Mutating an antibody Fv against an Acidithiobacillus ferrooxidans glycosyltransferase

The target glycosyltransferase, possibly one domain of it: MTASIIVPCHNESGSLQTLYTRVRAVMDEAGEPWEMICVNDGSGDDTLLQLIALHHQDRRVRVIDLSRNFGKEAALTAGLDAAQGEAAIPLD

The starting Fv, with each chain numbered sequentially: VH: QVQLVQSGAEVKKPGASVKLSCKASGYTFTDSYMHWVRQAPGQSLEWLGWIDPDDEFIQYSQKFQDRVTITRDTSARTSYMELSSLRSGDTAVYFCARTKENFLPAFLDYWGKGTLVTVSS VL: DIQMTQSPDSLAVSLGERATINCKSSQSLFSSFDNKNYLAWYQQKPGQPPKVLIYWGSTRQSGVPDRFSASGSGTDFTLTISSLQAADVAVYYCHQSKNTTNTFGQGTKVEIK

Structure prediction before any mutation:
Amino acid sequence: MTASIIVPCHNESGSLQTLYTRVRAVMDEAGEPWEMICVNDGSGDDTLLQLIALHHQDRRVRVIDLSRNFGKEAALTAGLDAAQGEAAIPLD
Amino acid sequence: QVQLVQSGAEVKKPGASVKLSCKASGYTFTDSYMHWVRQAPGQSLEWLGWIDPDDEFIQYSQKFQDRVTITRDTSARTSYMELSSLRSGDTAVYFCARTKENFLPAFLDYWGKGTLVTVSS
Amino acid sequence: DIQMTQSPDSLAVSLGERATINCKSSQSLFSSFDNKNYLAWYQQKPGQPPKVLIYWGSTRQSGVPDRFSASGSGTDFTLTISSLQAADVAVYYCHQSKNTTNTFGQGTKVEIK
């Protein structure tokens, strides 16, 4: 079963790399196909640059860029709408 | 021998749209971000946006986001830029340019020769 | 938006002399994520597209002559042409790409005195 991990991101410069490492470790251990859909919710720091770097490093990371900060619920909705997995797992 | 070949000059009236093309060769098209940049006569360079041709992820300039659309056709190795609601201030040379393969969108190591768009009544 | 300001707007330099162009950004261009300054320098001659000279603040693009060098970090950057040649008559632009947005400086026209 392919899993879609949905991650709203707003000014996550300091935490994003650690989150990715943890998601990869858990999902690779589970052995199922997975994707991590990160939604950049109008960040003012280098969050989007880091998301793009993660996508280059691991194509299972997908990036959705919102035009401005719409808030966590809207970011989660955008990620769920883009999910291609058979199960979707929103993260806070 | 990276090459970016751009479509020919355009003359448009205010209120029209223009769609320009940029055909890439000499590198793996999907491994490099494609940017669109314009330069009005005697003016500085003005960035319009970039596209990741692999998955169509796009970043637009905030100034142009309501009027610019960047697309690509991977089988044709071509990016397109469409600018709508043209006005006389949109008269410029429009360049495509790439960021080096496998780099984050950053510096622009190869540029097309540019396409002149003239908006006049 | 990150503002980019070049100085001077124009510069006249005798052949063989040093030309120095400064670029200031309104915010730091240094990213601690990859330890790079997201700053590049371009040369543009009349009727031609820009040509990259320097990227990541100080790295010379392959094929660019050694007389071009650049330094700086954060918000203050300098392009130097150590011995100006006739072929170096052009407009020079600095360019930031920090946080995936892009801004060019207003340009510096370099001429022979």
């Amino acid at each position: 079963m392919t899993a879609s991990i949905i991650v709203p991101c707003h000014n996550e410069s300091g935490s994003l790399q650690t989150l990715y490492t943890r998601v990869r470790a858990v999902m690779d251990e589970a052995g199922e196909p997975w994707e991590m859909i990160c939604v950049n919710d109008g960040s003012g720091d280098d969050t989007l640059l880091q998301l793009i770097a993660l996508h280059h490093q691991d194509r299972r990371v997908r990036v959705i860029d919102l035009s401005r900060n719409f808030g966590k619920e809207a970011a989660l909705t955008a990620g769920l709408d883009a999910a291609q997995g058979e199960a979707a797992i929103p993260l806070d | 021998q990276v090459q970016l070949v751009q479509s020919g000059a355009e003359v448009k009236k205010p209120g029209a749209s223009v769609k320009l093309s940029c055909k890439a060769s000499g590198y793996t098209f999907t491994d490099s971000y494609m940017h669109w940049v314009r330069q009005a006569p005697g003016q500085s360079l003005e960035w319009l946006g970039w596209i990741d041709p692999d998955d169509e992820f796009i970043q637009y300039s905030q100034k142009f986001q309501d009027r610019v659309t960047i697309t690509r056709d991977t089988s044709a190795r071509t990016s397109y830029m469409e600018l709508s609601s043209l006005r006389s201030g949109d008269t410029a040379v429009y360049f495509c340019a790439r960021t080096k393969e496998n780099f984050l969108p950053a510096f622009l190591d190869y540029w097309g020769k540019g396409t002149l768009v003239t908006v006049s009544s | 938006d990150i503002q980019m300001t070049q100085s001077p707007d124009s510069l006249a330099v005798s052949l063989g002399e040093r030309a120095t162009i400064n670029c200031k950004s309104s915010q730091s261009l240094f990213s601690s994520f990859d330890n790079k300054n997201y700053l590049a320098w371009y040369q543009q001659k009349p009727g031609q597209p820009p040509k990259v000279l320097i990227y990541w603040g100080s790295t010379r693009q392959s094929g660019v002559p050694d007389r071009f060098s650049a330094s700086g970090s954060g918000t203050d950057f300098t392009l130097t042409i150590s011995s100006l040649q006739a072929a170096d008559v052009a407009v020079y632009y600095c360019h930031q790409s920090k946080n995936t947005t892009n801004t060019f400086g207003q340009g510096t026209k370099v001429e022979i005195k």

Every structure and binding outcome here is a computational prediction rather than a measurement.

Variant 1. The mutations are VH Ile58→Arg, Phe103→Tyr and Leu104→Asp. Ile58 has no steady contact, Phe103 grazes target His56, and Leu104 rests against target Leu49, Ile52 and Ala53. The mutant's predicted binding is greatly diminished, and the starting design remains the incumbent. No reliable pose emerges, but burying a carboxylate against that hydrophobic patch is a plausible cost.

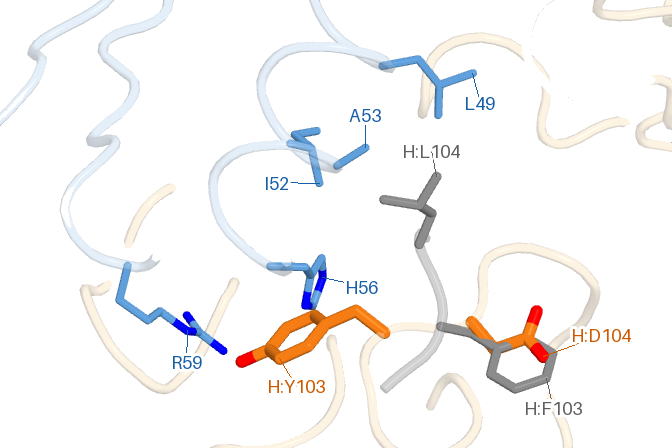
VH Phe103→Tyr and Leu104→Asp, laid onto the earlier pose, with old side chains gray, new ones orange, and target Leu49, Ile52, Ala53, His56 and Arg59 blue. The close-ups each come from a single predicted structure, whose polar contacts are dashed; the text goes by what most predictions agree on, which may be fewer bonds.

Variant 2. VH Phe57→Ile replaces a ring touching target Ile52, Val63 and Asp65. VL Phe33→Lys replaces one touching target Gln17, Gln50 and Ala53, and VL Thr100→Ser shortens a residue against target Leu48, Leu49 and Ile52. Following these mutations, the target is predicted to be bound far worse than by the incumbent. The pose is uncertain; losing so much nonpolar surface probably matters.

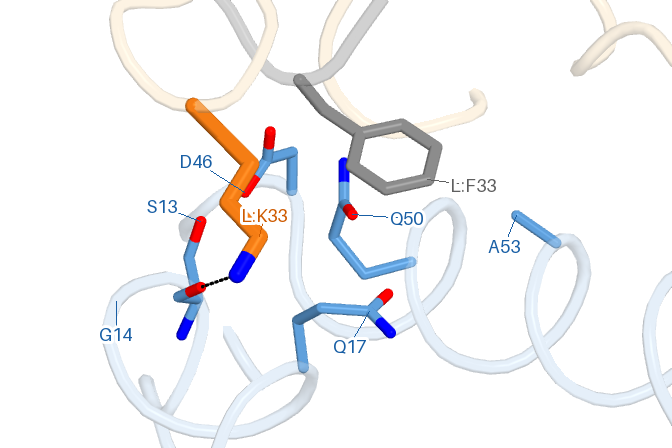
VL Phe33→Lys near target Gln17, Gln50 and Ala53.

Variant 3. VH Asp52→Glu lengthens a salt-bridge partner of target Arg59, while VH Leu104→Asn alters the residue on the hydrophobic patch. Under this pair, modelled binding is worse. Again no pose can be trusted, though even an uncharged amide may suit the patch poorly.

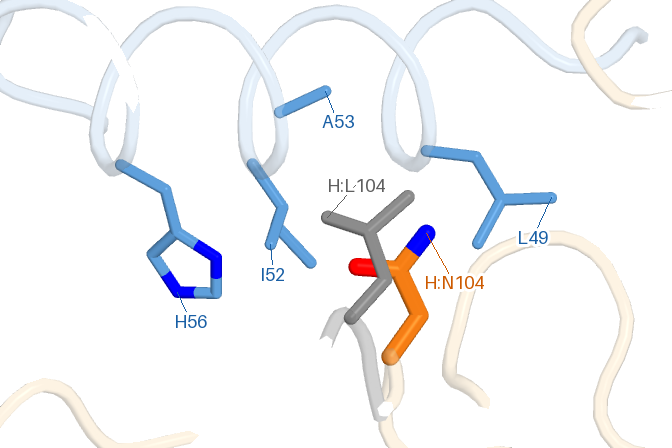
VH Leu104→Asn near target Leu49, Ile52, Ala53 and His56.

Variant 4. VH Glu101→Pro and VL Lys98→Phe change residues without steady contacts; VL Thr100→Val changes the one against target Leu48, Leu49 and Ile52. Introduced into the incumbent, they produce a predicted gain in binding and are carried forward. Phe98 reaches target Asp46, Val100 touches both target Leu48 and Ile52, and VH Phe57 picks up target His55. Valine resembles threonine with a methyl replacing the hydroxyl, which should suit nonpolar neighbours, though the credit cannot be divided.

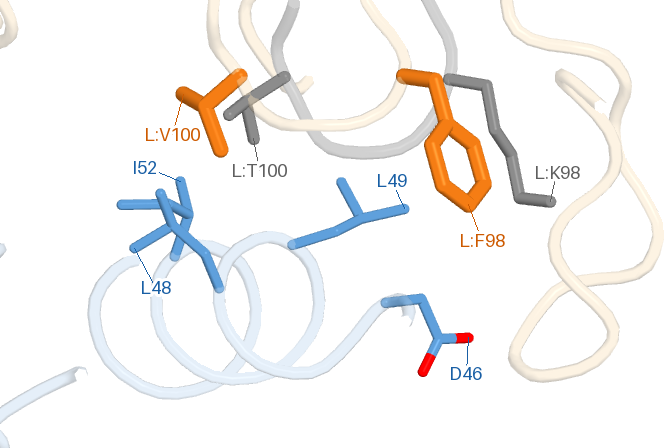
VL Thr100→Val and Lys98→Phe with target Asp46, Leu48, Leu49 and Ile52.

Variant 5. VL Gly57→Ala and Asn102→Ile both replace residues with no steady hold on the target. The mutant's predicted binding is enhanced, making it the incumbent. Neither new residue engages the target, so contacts do not explain the gain.

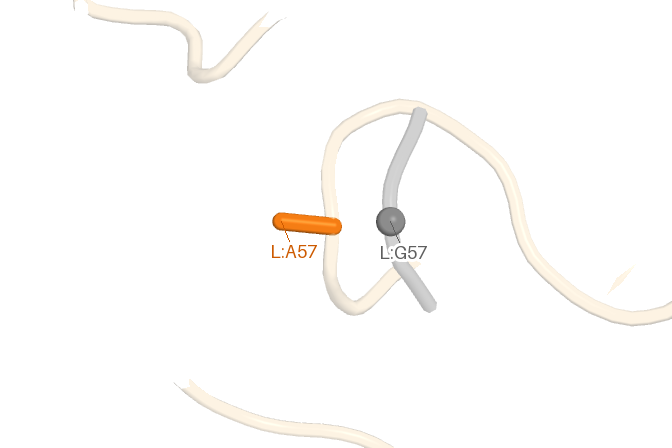
VL Gly57→Ala, with no target residue close enough to draw.

Variant 6. VH Tyr33→Phe removes a hydroxyl from a residue hydrogen-bonded to target His56, which VH Phe103→Glu also borders. VL Phe33→His changes the ring on target Gln17, Gln50 and Ala53, and VL Tyr38→Val shrinks a neighbour of target Leu49. Following these mutations, the target is expected to be bound far worse than by the incumbent. VH Phe33 contacts target Ile52 instead, Glu103 makes no steady contact, VL His33 keeps only target Gln50, and Val38 still reaches target Leu49. The lost hydrogen bond and reduced ring coverage may outweigh small gains elsewhere.

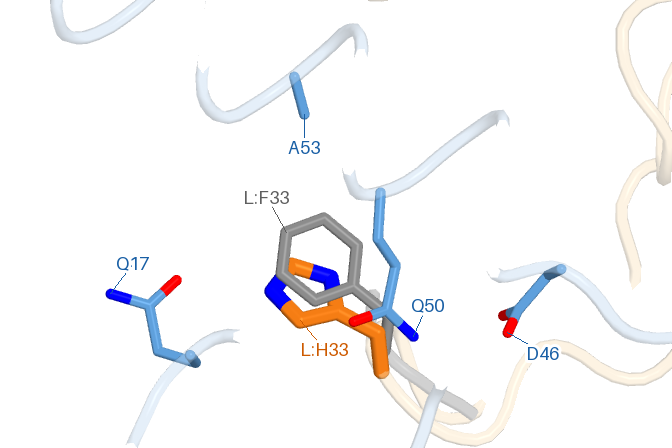
VL Phe33→His with target Gln17, Asp46, Gln50 and Ala53.

Variant 7. VH Asn102→Glu and Phe103→Leu change residues brushing target His56, VH Pro105→Leu one brushing target Ile52, and VL Gln61→His one without steady contact. Under these mutations, computed binding is better, and all are kept. Of the new residues only Glu102 even grazes the target, still at His56. However, VH Pro101 now meets target His56, VH Tyr33 meets target Ile52, and VH Asp54 lies closer against target Arg59. The benefit may be indirect, through a reshaped CDR-H3 loop.

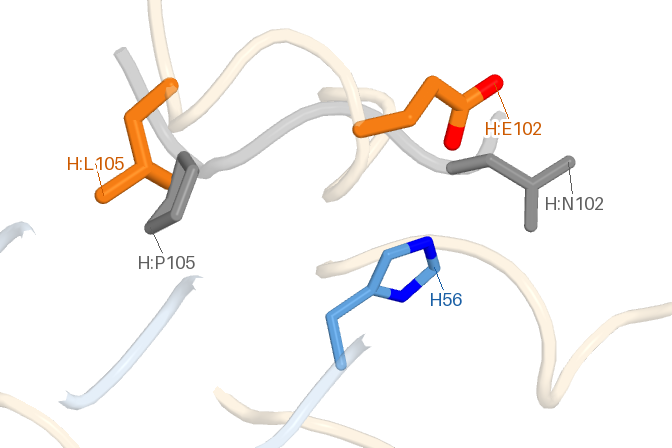
VH Asn102→Glu and Pro105→Leu near target His56, with the old binder laid onto the new pose.

Variant 8. VL Phe98→Tyr adds a hydroxyl to the ring on target Asp45 and Asp46; VL Val100→Leu enlarges the residue on target Leu48, Leu49 and Ile52. Introduced into the incumbent, they produce a large predicted loss in binding. Both keep their partners, and Tyr98 adds a hydrogen bond to the target Asp46 backbone. Yet VL Ser32 loses its backbone hydrogen bond to that residue, and VH Asp54 loses its close fit against target Arg59. Extra bulk may displace the binder.

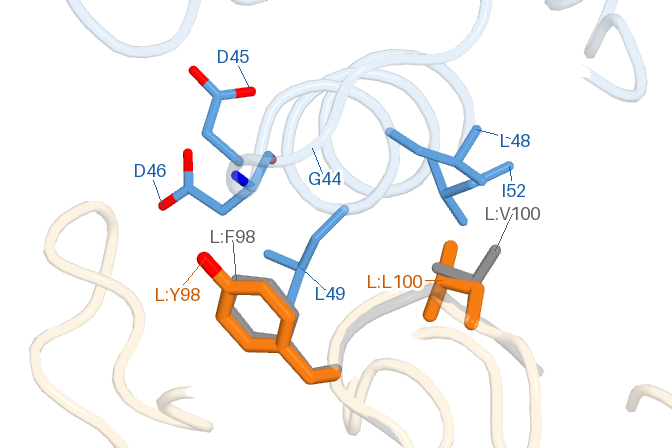
VL Phe98→Tyr and Val100→Leu with target Asp45, Asp46, Leu48, Leu49 and Ile52.

Variant 9. VH Asp52→Gln changes a residue now only skimming target His55 and Arg59, and VH Glu102→Asn restores the original residue beside target His56. The mutant's predicted binding is diminished. Gln52 skims only target Arg59, Asn102 has no steady contact, and VH Pro101 leaves target His56, although VH Leu104 gains contact with target Ile52. A looser hold around target His56 may be responsible.

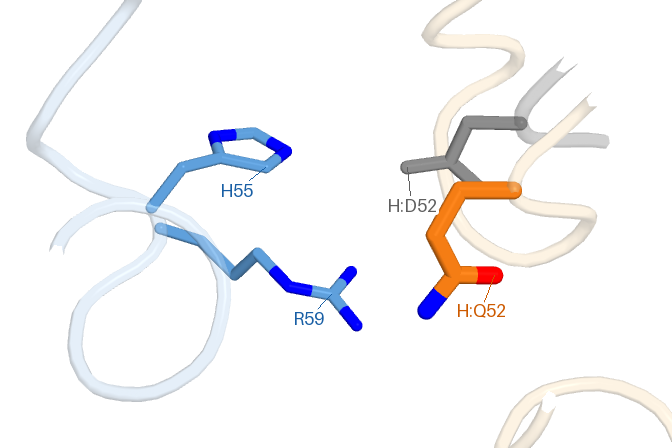
VH Asp52→Gln with target His55 and Arg59.

Variant 10. VH Asp52→Ile revisits the position skimming target His55 and Arg59. VH Thr99→Ser and Phe107→Leu change residues without steady contacts, and VL Ser97→Ala one grazing target Leu49. Following these mutations, the target is predicted to be bound better than by the incumbent, which this variant replaces. Ile52 of VH brushes target His55, Ala97 still grazes target Leu49, and VH Leu104 gains contact with target Ile52. That contact also appeared in variant 9, so it cannot alone explain the result. The charge at VH 52 seems dispensable by now.

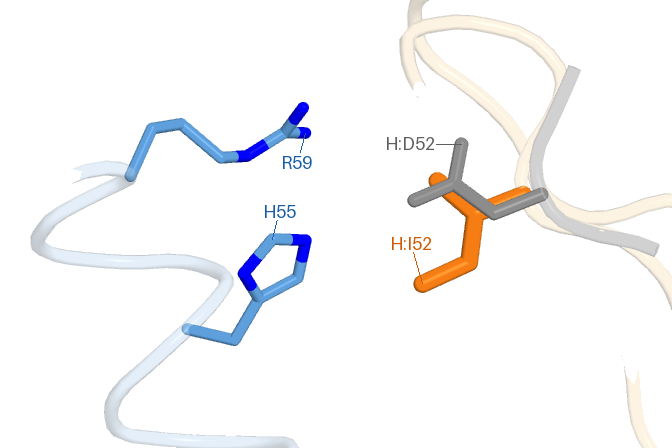
VH Asp52→Ile with target His55 and Arg59.

Variant 11. VH Pro101→His changes the residue on target His56, and VH Leu104→Met the one on the hydrophobic patch. VL Tyr38→Ile and Asn99→Val alter residues touching target Leu49 and grazing target Leu48, respectively. Under this set, modelled binding is far worse. Met104 trades target Leu49 for His56, where VH His101, Tyr33 and Ile52 also gather. Ile38 keeps its contact, Val99 skims target Gly44 and Asp45, and VH Asp54 loosens against target Arg59. More contact with target His56 apparently cannot make up for the altered fit.

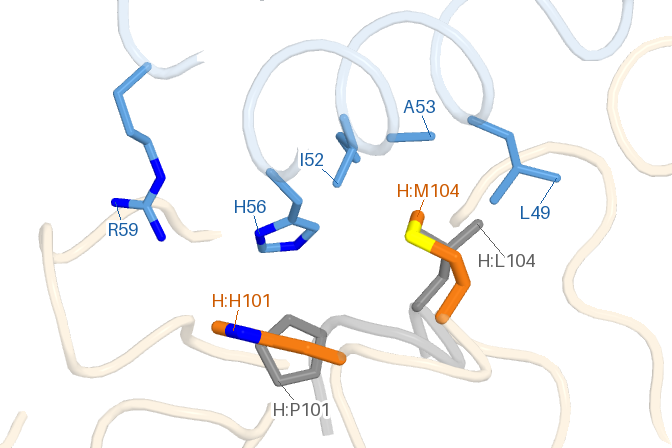
VH Leu104→Met and Pro101→His with target Leu49, Ile52, Ala53 and His56.

Variant 12. VH Pro101→Tyr and Leu104→Phe put rings at the positions facing target His56 and the hydrophobic patch, while VL Phe98→Ile takes one off target Asp45 and Asp46. Introduced into the incumbent, they produce a steep predicted loss in binding. Both new rings touch target His56, and Phe104 still covers the patch. Ile98, however, merely grazes target Leu49, and VL Phe33 loses its backbone hydrogen bond to target Asp46. Releasing this acidic loop is a likely cost.

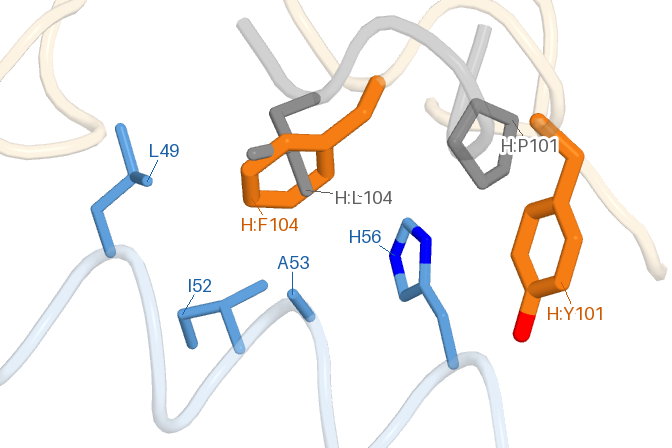
VH Leu104→Phe and Pro101→Tyr with target Leu49, Ile52, Ala53 and His56.

Variant 13. VH Trp50→Tyr shrinks a ring on target Ile52, and VH Asp54→Glu lengthens the salt-bridge partner of target Arg59. VL Phe33→Thr and Phe98→Tyr change the rings on target Gln17, Gln50 and Ala53 and on target Asp45 and Asp46. The mutant's predicted binding is sharply diminished. The salt bridge survives, Tyr98 hydrogen-bonds to the target Asp46 backbone, and Thr33 to target Ser13 and Asp46. But Thr33 gives up target Gln17 and Ala53, and both VH Tyr50 and Leu104 retreat from target Ile52. New polar bonds seem poor compensation for lost packing.

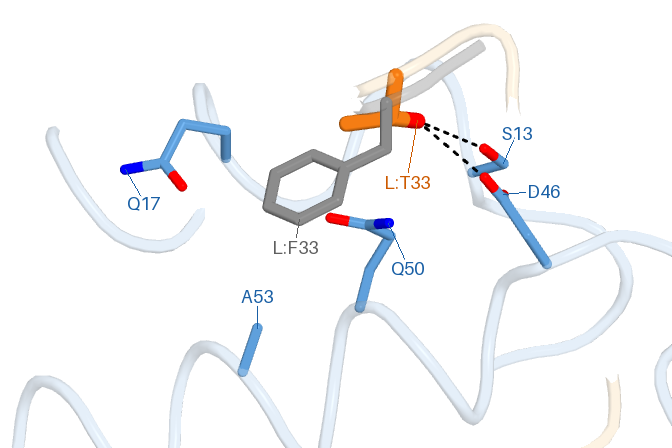
VL Phe33→Thr with target Ser13, Gln17, Asp46, Gln50 and Ala53.

Variant 14. VH Leu104→Val and VL Val100→Leu resize the residues on target Leu49, Ile52 and their neighbours. VL Ser32→Glu and Phe33→Tyr change residues with backbone hydrogen bonds to target Asp46. Following these mutations, the target is expected to be bound far worse than by the incumbent. The mutated VL residues keep their contacts, but Val104 reaches only target Leu49. Valine is probably too short here, and Glu32 may also be repelled by target Asp46.

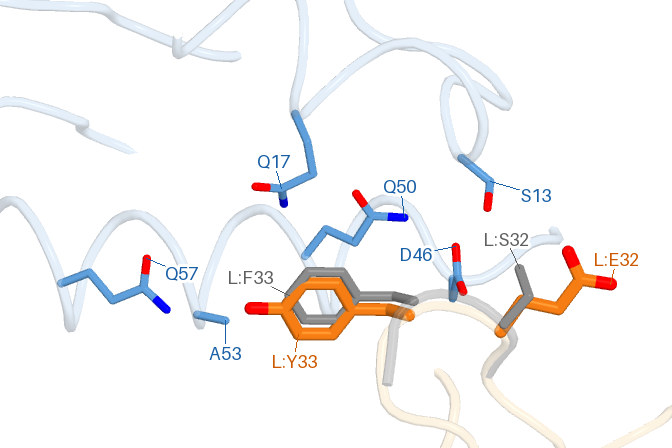
VL Phe33→Tyr and Ser32→Glu with target Gln17, Asp46, Gln50 and Ala53.

Variant 15. VH Leu105→Pro, VL Ala97→Ser and VL Val100→Thr all restore starting residues. Leu105 has no steady contact, Ala97 grazes target Leu49, and Val100 rests on target Leu48, Leu49 and Ile52. Under these reversions, computed binding is far worse. Thr100 keeps those neighbours, Ser97 drifts away, and VH Asp54 loosens against target Arg59. A hydroxyl among nonpolar side chains may be costly, consistent with variant 4, though the proline could also contribute.

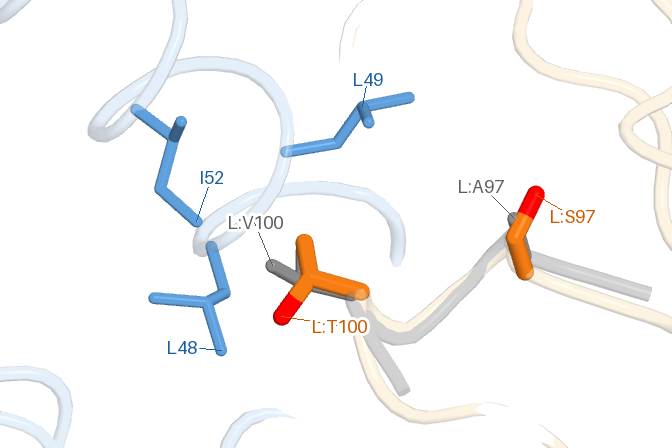
VL Val100→Thr and Ala97→Ser with target Leu48, Leu49 and Ile52.

Variant 16. VH Leu104→Arg puts a charge at the hydrophobic patch. VL Phe33→Leu replaces the ring on target Gln17, Gln50 and Ala53, while VL Tyr38→Met and Ala97→Ser change neighbours of target Leu49. Introduced into the incumbent, they produce a large predicted loss in binding. Arg104 only grazes target Ala53, Leu33 shifts to target Leu49 and Gln50, Met38 loses contact, and VH Pro101 leaves target His56. Uncovering much of the patch probably contributes.

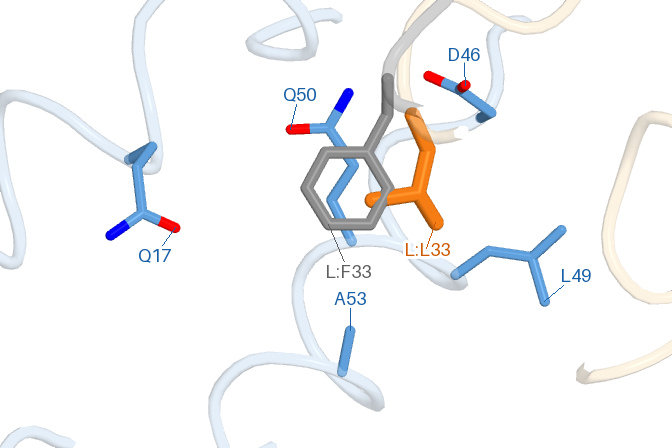
VL Phe33→Leu with target Gln17, Asp46, Leu49, Gln50 and Ala53.

The best design overall is variant 10, which also carries the mutations of variants 4, 5 and 7. It has a confidently modelled interface and is predicted to bind far better than the starting Fv.

Its sequence is: VH: QVQLVQSGAEVKKPGASVKLSCKASGYTFTDSYMHWVRQAPGQSLEWLGWIIPDDEFIQYSQKFQDRVTITRDTSARTSYMELSSLRSGDTAVYFCARSKPELLLALLDYWGKGTLVTVSS VL: DIQMTQSPDSLAVSLGERATINCKSSQSLFSSFDNKNYLAWYQQKPGQPPKVLIYWASTRHSGVPDRFSASGSGTDFTLTISSLQAADVAVYYCHQAFNVTITFGQGTKVEIK

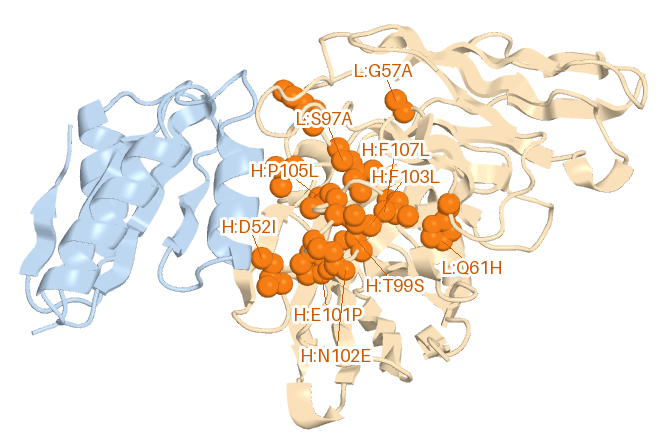
The final complex, with the target pale blue, the binder pale orange and side chains that differ from the start as orange spheres.

The predictions favor close-fitting nonpolar cover for the helical patch of target Leu48, Leu49, Ile52 and Ala53. Leucine at VH 104 and valine at VL 100 supply it, surrounded by the aromatic VH Tyr33, Trp50 and Phe57 and VL Tyr38. Phenylalanine is favored at VL 33, across target Gln17, Gln50 and Ala53, and at VL 98, against target Asp45 and Asp46. Around the edge, VL residues 31 to 33 hydrogen-bond to target Asp46 and VH Pro101 rests on target His56. VH Asp54 forms a salt bridge with target Arg59, and VH Asp55 and Gln59 hydrogen-bond to target His55 and Asp65, respectively.

The predictions disfavor polar, charged or resized side chains at VH 104 and VL 100, replacing either VL phenylalanine, and trading packing for extra hydrogen bonds. Because every variant combines mutations, these preferences are inferred from recurring patterns, and none is established for a single position.